# Nanobody variants against a MerR family transcriptional regulator

The target is a MerR family transcriptional regulator from Enterobacterales.

Target sequence: MAYYSIGDVAERCGINPVTLRAWQRRYGLLKPQRSEGGHRLFDEEDIQRIEEIKRWISNGVPVGKVKALLETTSQDTQDDWNRLQEEDDVNSSYG

Starting nanobody, numbered sequentially along the chain: EVQLVESGGGVVQPGGSLRLSCVASRILYDKDIMAWYRQTPGNQRDWLATITSGDRTNYADSVKGRFTVSRDNAKNTVYLQMNSLRPEDTALYYCRDMKRGYWGQGTLVTVSS

Modelled complex:
Amino acid sequence: MAYYSIGDVAERCGINPVTLRAWQRRYGLLKPQRSEGGHRLFDEEDIQRIEEIKRWISNGVPVGKVKALLETTSQDTQDDWNRLQEEDDVNSSYG
Amino acid sequence: EVQLVESGGGVVQPGGSLRLSCVASRILYDKDIMAWYRQTPGNQRDWLATITSGDRTNYADSVKGRFTVSRDNAKNTVYLQMNSLRPEDTALYYCRDMKRGYWGQGTLVTVSS
């Protein structure tokens, strides 16, 4: 299992580390593991969650409302959300 | 290609109520994410409410307690019940299919004494 530092995640996801800390501490959106030295360790599931948070925010949802939406959305809904955003229009093949 | 058609807008006095409807050209399922937005001239569209699986709902603070989103998937329709309307609620209201990114054309709500 690969772990990433907050700096690695910030670079990979295009999110300022200050913002990532606020998402965790202020808004409760992230729960990364901690090293024995107390540094945040993010895994691939954390990165996927960060991308989900970005999508809600890009759709105009205030960051303070995102946690509730993550908690009320089924996994099937999240998977469809991600797939449709990337593939565009699956309804055109056999409508 | 999904079409969304909003209706139910109109002119109402402050304190009044309106119910907006959004009819989709496709079957709506429990897993669909549907939302309401509004827009005033010269501004971005503001998120108001979202309905997700299990008919769970979330609201912007500006409308919580006054607006209620619901849906009837058998009729391919999403509703926005708007109570205690204020002049600042005057806007063009849009329905959105969040997973597919489609917007309706909007329905105008004017709150004026």
């Amino acid at each position: 299992m690969a772990y990433y530092s907050i700096g690695d995640v910030a670079e990979r996801c295009g999110i300022n580390p200050v913002t990532l800390r606020a998402w965790q501490r202020r808004y409760g959106l992230l729960k990364p593991q901690r090293s024995e030295g107390g540094h945040r360790l993010f895994d691939e599931e954390d990165i996927q969650r960060i991308e989900e948070i970005k999508r809600w925010i890009s759709n105009g949802v205030p960051v303070g409302k995102v946690k509730a939406l993550l908690e009320t959305t089924s996994q099937d809904t999240q998977d469809d959300w991600n797939r449709l955003q990337e593939e565009d229009d699956v309804n055109s093949s056999y409508g | 290609e999904v079409q969304l058609v909003e209706s139910g807008g109109g002119v109402v006095q402050p304190g009044g109520s309106l119910r907006l409807s959004c009819v989709a050209s496709r079957i709506l399922y429990d897993k669909d994410i549907m939302a309401w937005y509004r827009q005033t001239p010269g501004n971005q569209r503001d998120w108001l409410a979202t309905i997700t699986s299990g008919d769970r709902t979330n609201y912007a603070d500006s409308v919580k307690g006054r607006f209620t989103v619901s849906r009837d998937n058998a009729k391919n329709t999403v509703y926005l019940q708007m109570n205690s309307l204020r002049p600042e609620d005057t806007a063009l209201y849009y329905c959105r299919d969040m997973k597919r990114g489609y917007w309706g054309q909007g329905t105008l709500v004017t709150v004026s004494s």

All structures and binding outcomes here are computed predictions, not laboratory measurements.

## 1. I33F, M98I and K99L

In terms of predicted binding, I33F, M98I and K99L together are a step backward from the starting design, which remains the current lead. In the lead, binder I33 packs against target W56, T77 and W81, M98 against target W56 and N59, and K99 against target W81 and D80, with a salt bridge to the latter. The variant cannot be placed reliably. Leucine cannot form that salt bridge, but the other changes may also contribute.

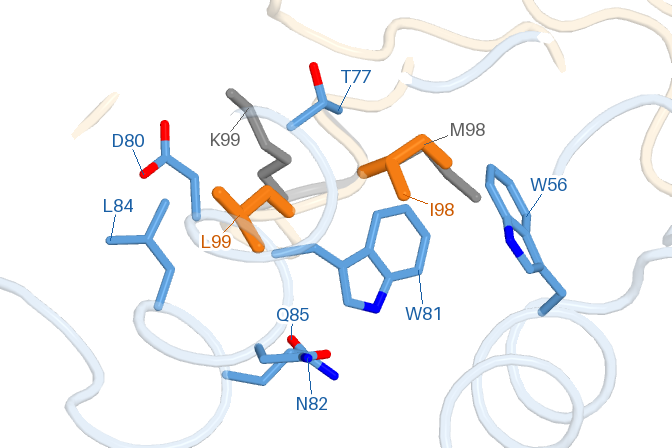
K99L and M98I laid onto the earlier pose near target W56, D80 and W81, with old side chains gray, new ones orange and target residues blue. Each close-up shows one of several predicted models, with close polar atoms joined by dashes; the text goes by what most predictions agree on, which may be fewer bonds.

## 2. I33V

The model estimates that I33V diminishes binding, and it finds no convincing pose. Valine keeps isoleucine's branching but is a carbon shorter, so it may not fill the space against target W56, T77 and W81.

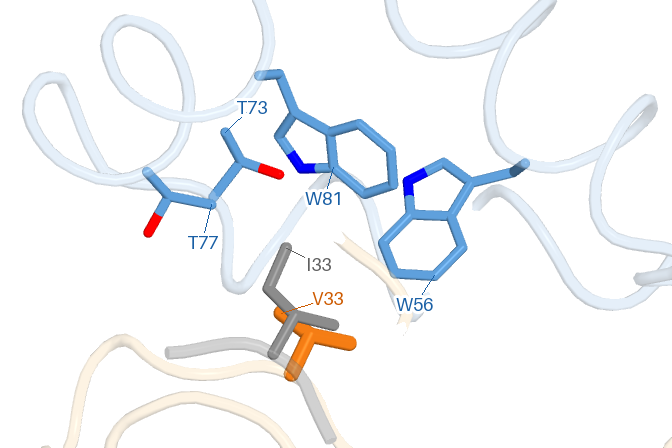
I33V beside target W56, T73, T77 and W81.

## 3. R100L

With R100L, the nanobody is expected to bind less strongly. Binder R100, in CDR3, rests on target L84. Leucine would seem a natural partner for another leucine, yet the variant's position on the target is uncertain. Arginine's reach or charge may matter more than that contact suggests.

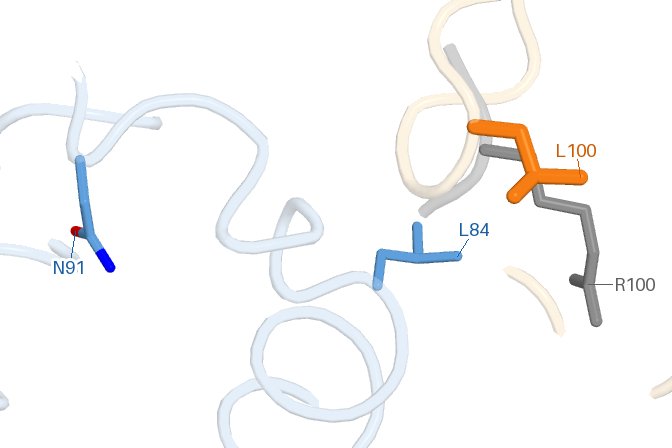
R100L near target L84 and N91.

## 4. S53P, R56T and R96G

Combining S53P, R56T and R96G is a predicted setback. In the lead, binder S53 and R56 hydrogen-bond to the backbone of target T72, and R96 to target N59. Proline cannot donate a hydrogen bond, threonine is much shorter than arginine, and glycine has no side chain. With no dependable pose, the effects cannot be separated.

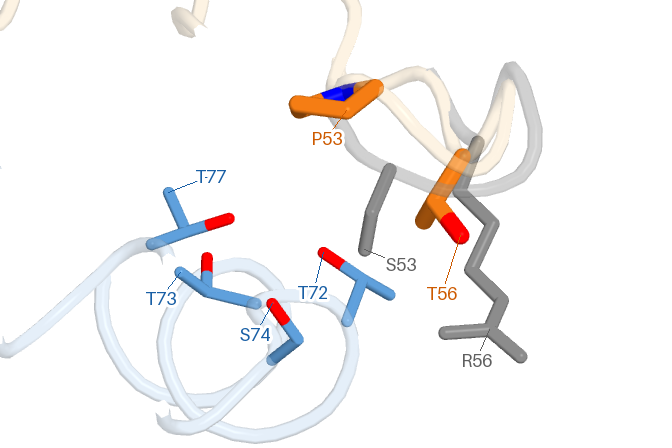
S53P and R56T superimposed on the earlier pose near target T72, T73, S74 and T77.

## 5. T50I, N58Y and R96S

The model estimates that T50I, N58Y and R96S together weaken binding. Binder T50 lies against target W56 and L69, and N58 also meets L69. Larger side chains could crowd this patch, while serine probably cannot reach target N59 as R96 does. These remain guesses, since the variant does not dock convincingly.

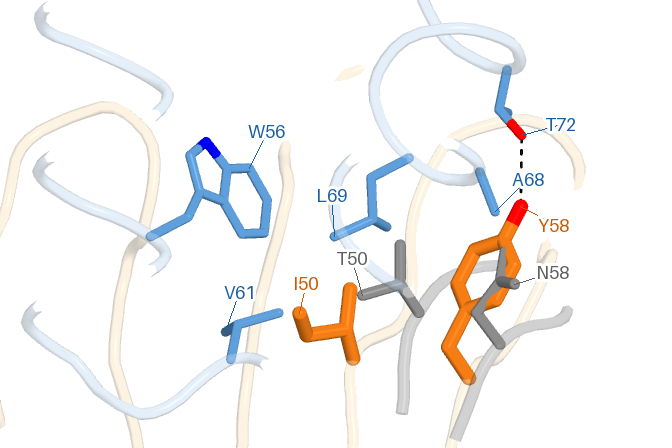
N58Y and T50I near target W56, A68, L69 and T72.

## 6. R100Y

Given R100Y, the binder is predicted to hold the target less tightly. Tyrosine could in principle cover target L84, as arginine does, but no trustworthy pose emerges. A rigid, neutral ring appears to be a poor substitute for a flexible, charged chain.

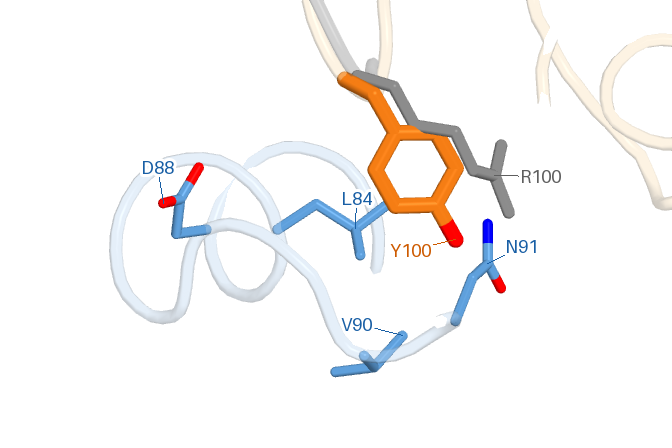
R100Y laid onto the earlier pose near target L84, D88, V90 and N91.

## 7. R100F

For predicted binding, R100F falls behind the current lead, again without a settled pose. Phenylalanine lacks tyrosine's hydroxyl, so that group alone cannot explain variant 6. Leucine, tyrosine and phenylalanine all remove a positive charge near acidic target D88, a plausible common cause.

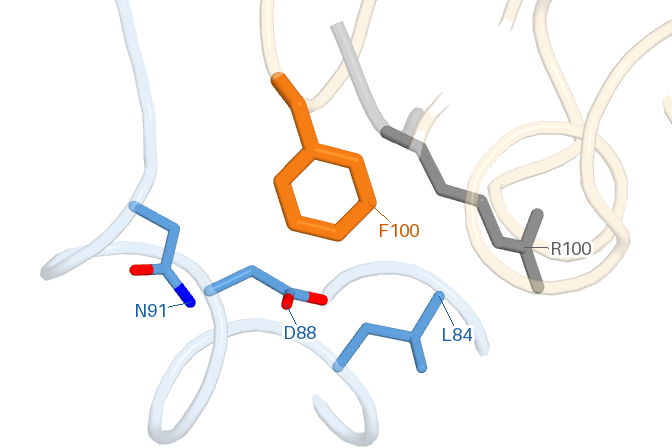
R100F near target L84, D88 and N91.

## 8. K31D, K99E and R100F

The model estimates that K31D, K99E and R100F together reduce binding. Binder K31 and K99 both form salt bridges with target D80, and acids in their place would be expected to repel it. The variant's placement is unresolved, however, and R100F is unfavorable by itself, so the charge reversals cannot be blamed alone.

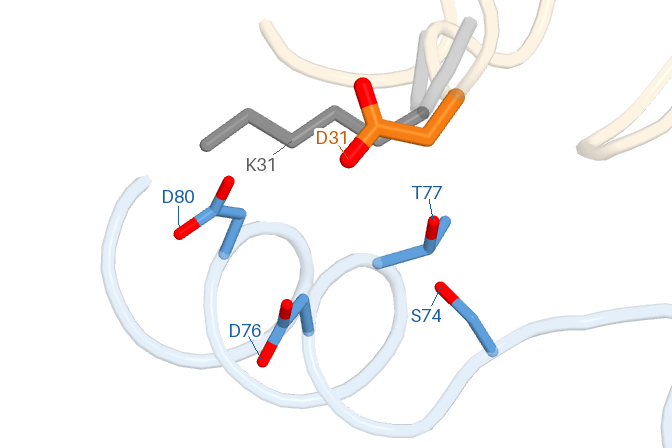
K31D overlaid on the earlier pose near target S74, D76, T77 and D80.

## 9. R96E

If the binder carries R96E, it is predicted to bind less strongly. Binder R96 hydrogen-bonds to target N59, whereas the glutamate variant yields no reliable complex. Glutamate is shorter, oppositely charged and normally unable to donate a hydrogen bond, and any of these could matter.

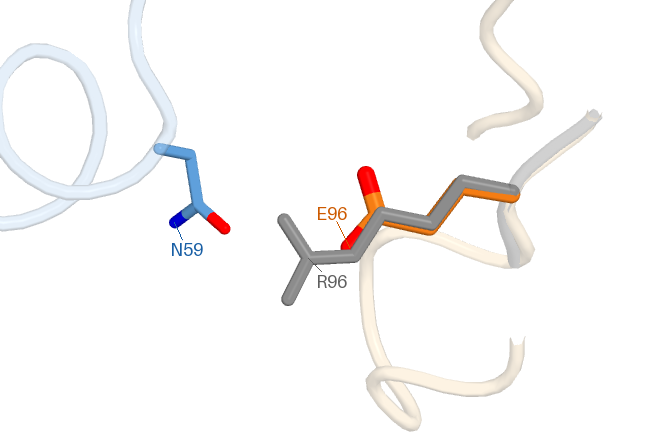
R96E laid onto the earlier pose beside target N59.

## 10. T50V, R100L and Y102R

In terms of predicted binding, T50V, R100L and Y102R together are an improvement, and this variant becomes the current lead. Binder V50 packs on target W56 and L69 as threonine did, and L100 keeps the contact with target L84. Neither tyrosine nor arginine at binder position 102 touches the target consistently.

The pose shifts, bringing binder W103 against target V90 while binder K31 loses its packing on target D80. Since R100L alone is unfavorable, T50V, Y102R or both seem to compensate, but the contacts do not reveal which.

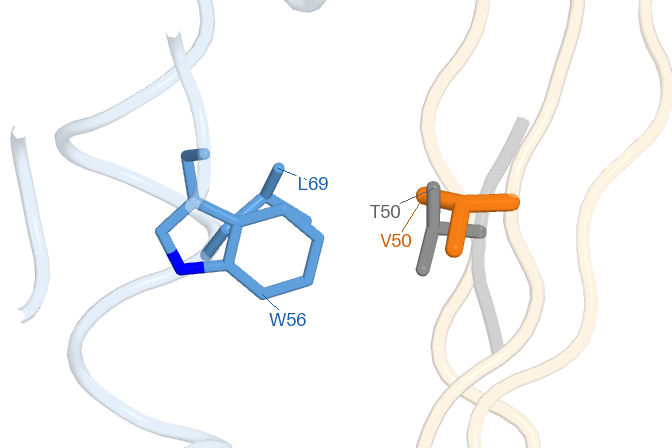
T50V beside target W56 and L69.

## 11. R96H

The model estimates that R96H lowers binding relative to the new lead. Binder R96 now adds a salt bridge with target E87 to its hydrogen bond with target N59. Histidine is shorter and mostly neutral, and the variant cannot be positioned with confidence. Together with R96E, this suggests a need for a long, positive hydrogen-bond donor.

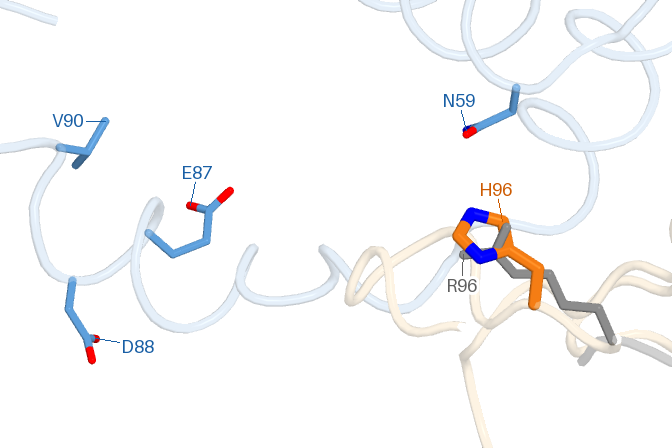
R96H near target N59, E87, D88 and V90.

## 12. V50T, S53N and R56S

With V50T, S53N and R56S, the nanobody is expected to bind less strongly than the current lead. Binder position 50 still packs on target W56 and L69, and S56 meets target T72 as R56 did. Binder S53 only grazes T72, and N53 brushes target T72, T73, S74 and T77 without engaging firmly. These small differences do not explain the loss.

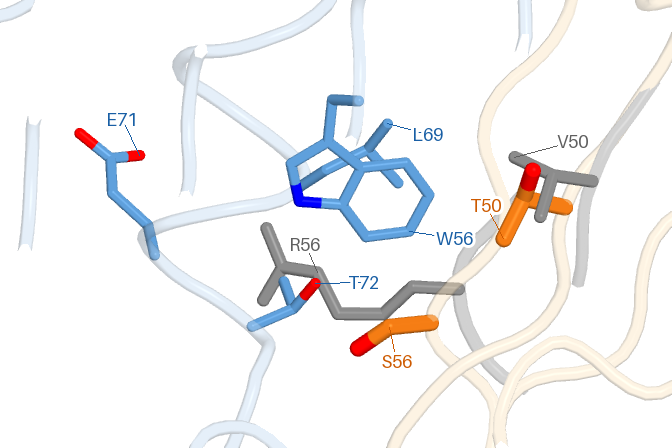
V50T and R56S near target W56, L69, E71 and T72.

## 13. K99D

For predicted binding, K99D is a large step backward, leaving no credible pose. In the current lead, binder K99 only skims target D80, W81, L84 and Q85. Aspartate would put a negative charge near D80, and the likely repulsion shows why even a loosely touching residue can matter.

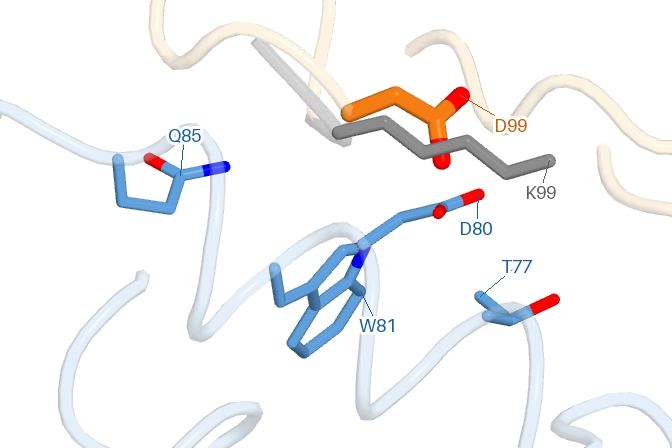
K99D superimposed on the earlier pose near target T77, D80, W81 and Q85.

## 14. S53N, R56S and L100R

The model estimates that S53N, R56S and L100R together boost binding, so all three carry forward in the current lead. Binder N53 packs on target T73, where serine merely grazed T72, while S56 touches T72 more lightly than arginine did. The restored R100 trades leucine's packing on target L84 for glancing contact with L84, E87 and D88. Its charge plausibly suits those acids, though this variant isolates no single change.

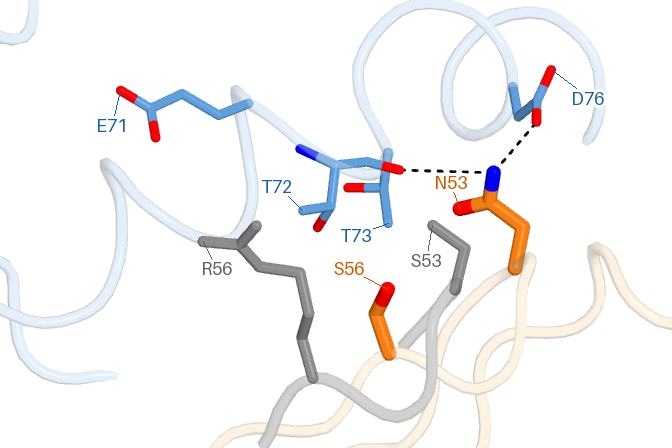
S53N and R56S near target E71, T72, T73 and D76.

## 15. K31N, T52M and K99D

If K31N, T52M and K99D are introduced, predicted binding is far weaker and the pose becomes uncertain. In this lead, binder K99 forms a salt bridge with target D80 and packs on target W81 and L84. Binder K31 makes only light contact with D80, as does T52 with target W56, L69, T72 and T73. K99D could account for the loss, given variant 13, so little is learned about the other changes.

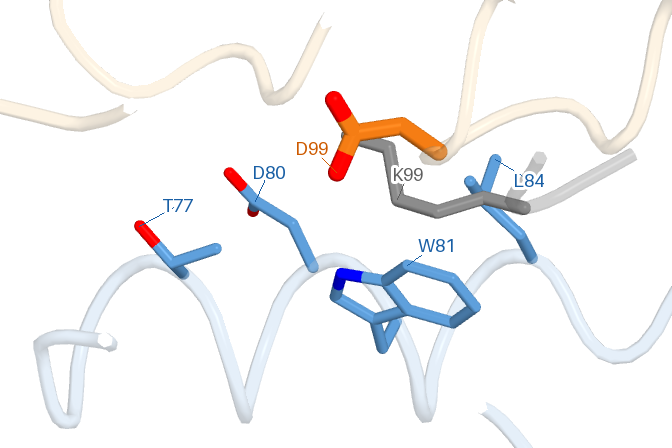
K99D near target T77, D80, W81 and L84.

## 16. V50T

In terms of predicted binding, V50T is an advance and gives the next lead. Binder V50 packs only on target L69, whereas T50 also meets target W56. Nearby, binder T52 gains a hydrogen bond to target T73, and N58 to target T72. Threonine is about valine's size, so its hydroxyl may help CDR2 settle.

This sequence differs from variant 12 only in having R100 instead of L100, which supports arginine there and shows how an unfavorable combination can contain useful changes.

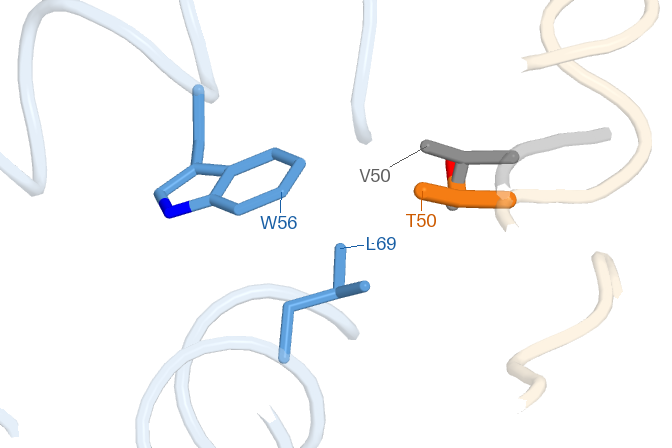
V50T beside target W56 and L69.

## 17. K31R, S56G and R96W

The model estimates that K31R, S56G and R96W together sharply diminish binding, and it offers no dependable pose. In the lead, binder K31 brushes target D76 and T77, S56 packs on target T72, and R96 hydrogen-bonds to target N59. K31R preserves charge, S56G removes a side chain, and R96W substitutes a bulky neutral ring. Earlier results make R96W a suspect, without clearing the others.

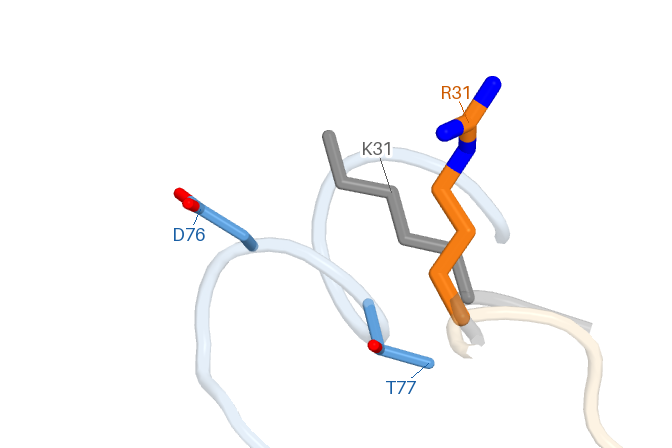
K31R laid onto the earlier pose near target D76 and T77.

## 18. N53S, S56T and R96L

With N53S, S56T and R96L, the nanobody is expected to bind much less strongly. Binder N53 now hydrogen-bonds to the backbone of target T72 and S74 and to the side chains of S74 and T77, while packing on T73. Serine probably cannot span this network. S56T adds a methyl beside target T72, and leucine cannot supply R96's hydrogen bond to target N59. Without a reliable pose, the loss cannot be apportioned.

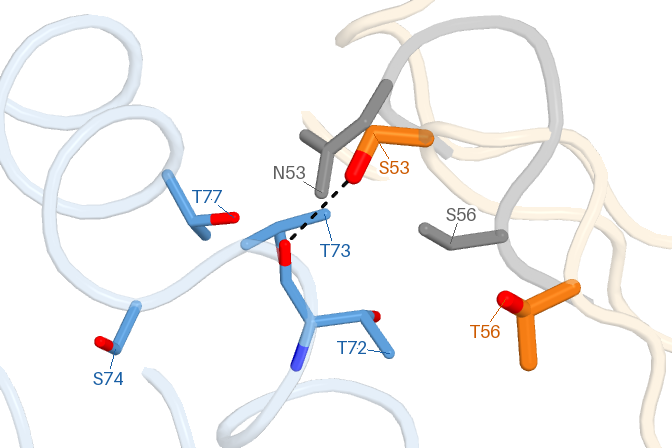
N53S and S56T near target T72, T73, S74 and T77.

## 19. Y29S

For predicted binding, Y29S is an improvement and becomes the current lead. Neither side chain at this CDR1 position makes steady contact with the target. Binder N53 gains packing on target S74 but loses its packing on T73 and its hydrogen bond to the T72 backbone. The benefit may be indirect, perhaps through loop shape, but the contacts do not establish a cause.

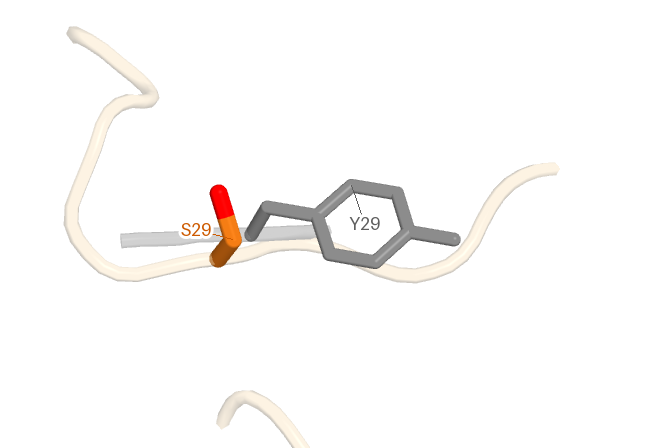
Y29S, with no target residue close enough to be drawn.

## The resulting design

The best design overall is variant 19: EVQLVESGGGVVQPGGSLRLSCVASRILSDKDIMAWYRQTPGNQRDWLATITNGDSTNYADSVKGRFTVSRDNAKNTVYLQMNSLRPEDTALYYCRDMKRGRWGQGTLVTVSS

It differs from the start by Y29S, S53N, R56S and Y102R, with positions 50 and 100 back at their original residues. It is predicted to bind far better than the start, through a confidently modelled interface.

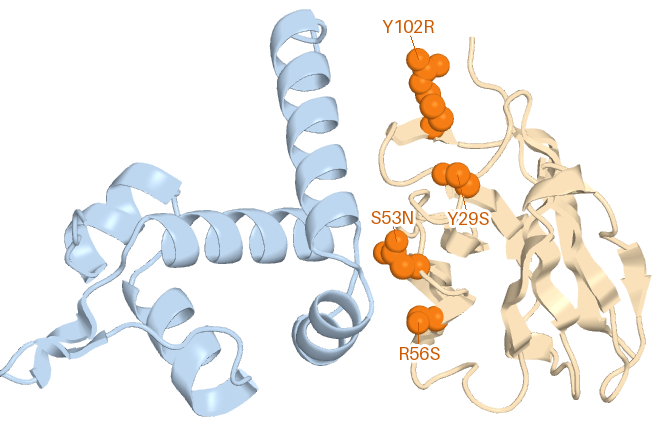
The whole final complex, with the target pale blue, the binder pale orange and side chains that differ from the start as orange spheres.

## What this target wants from a binder

The predictions favor close packing around target W56, L69 and W81. Binder I33 is preferred to valine, T50 beats valine in the one direct comparison, and M98 packs on both target tryptophans. Binder Y37, W47, Y59 and D61, never varied, engage target N59, V61, P62 and K65.

Along target T72 to T77, the predictions favor compact polar side chains in CDR2. Binder T52 and N58 hydrogen-bond to T72, N53 to S74 and T77, and S56 rests on T72. N53, S56 and the non-contacting R102 are never tested individually, so their separate value is uncertain. S29 is favored over tyrosine despite making no steady contact.

In CDR3, the predictions favor long, positive side chains: R96 for target N59, K99 for target D80, W81 and L84, and R100, which has no firm final contact but may complement the nearby acids. They argue against replacing R96, against leucine or the aromatics tested at binder position 100, and most strongly against aspartate at position 99.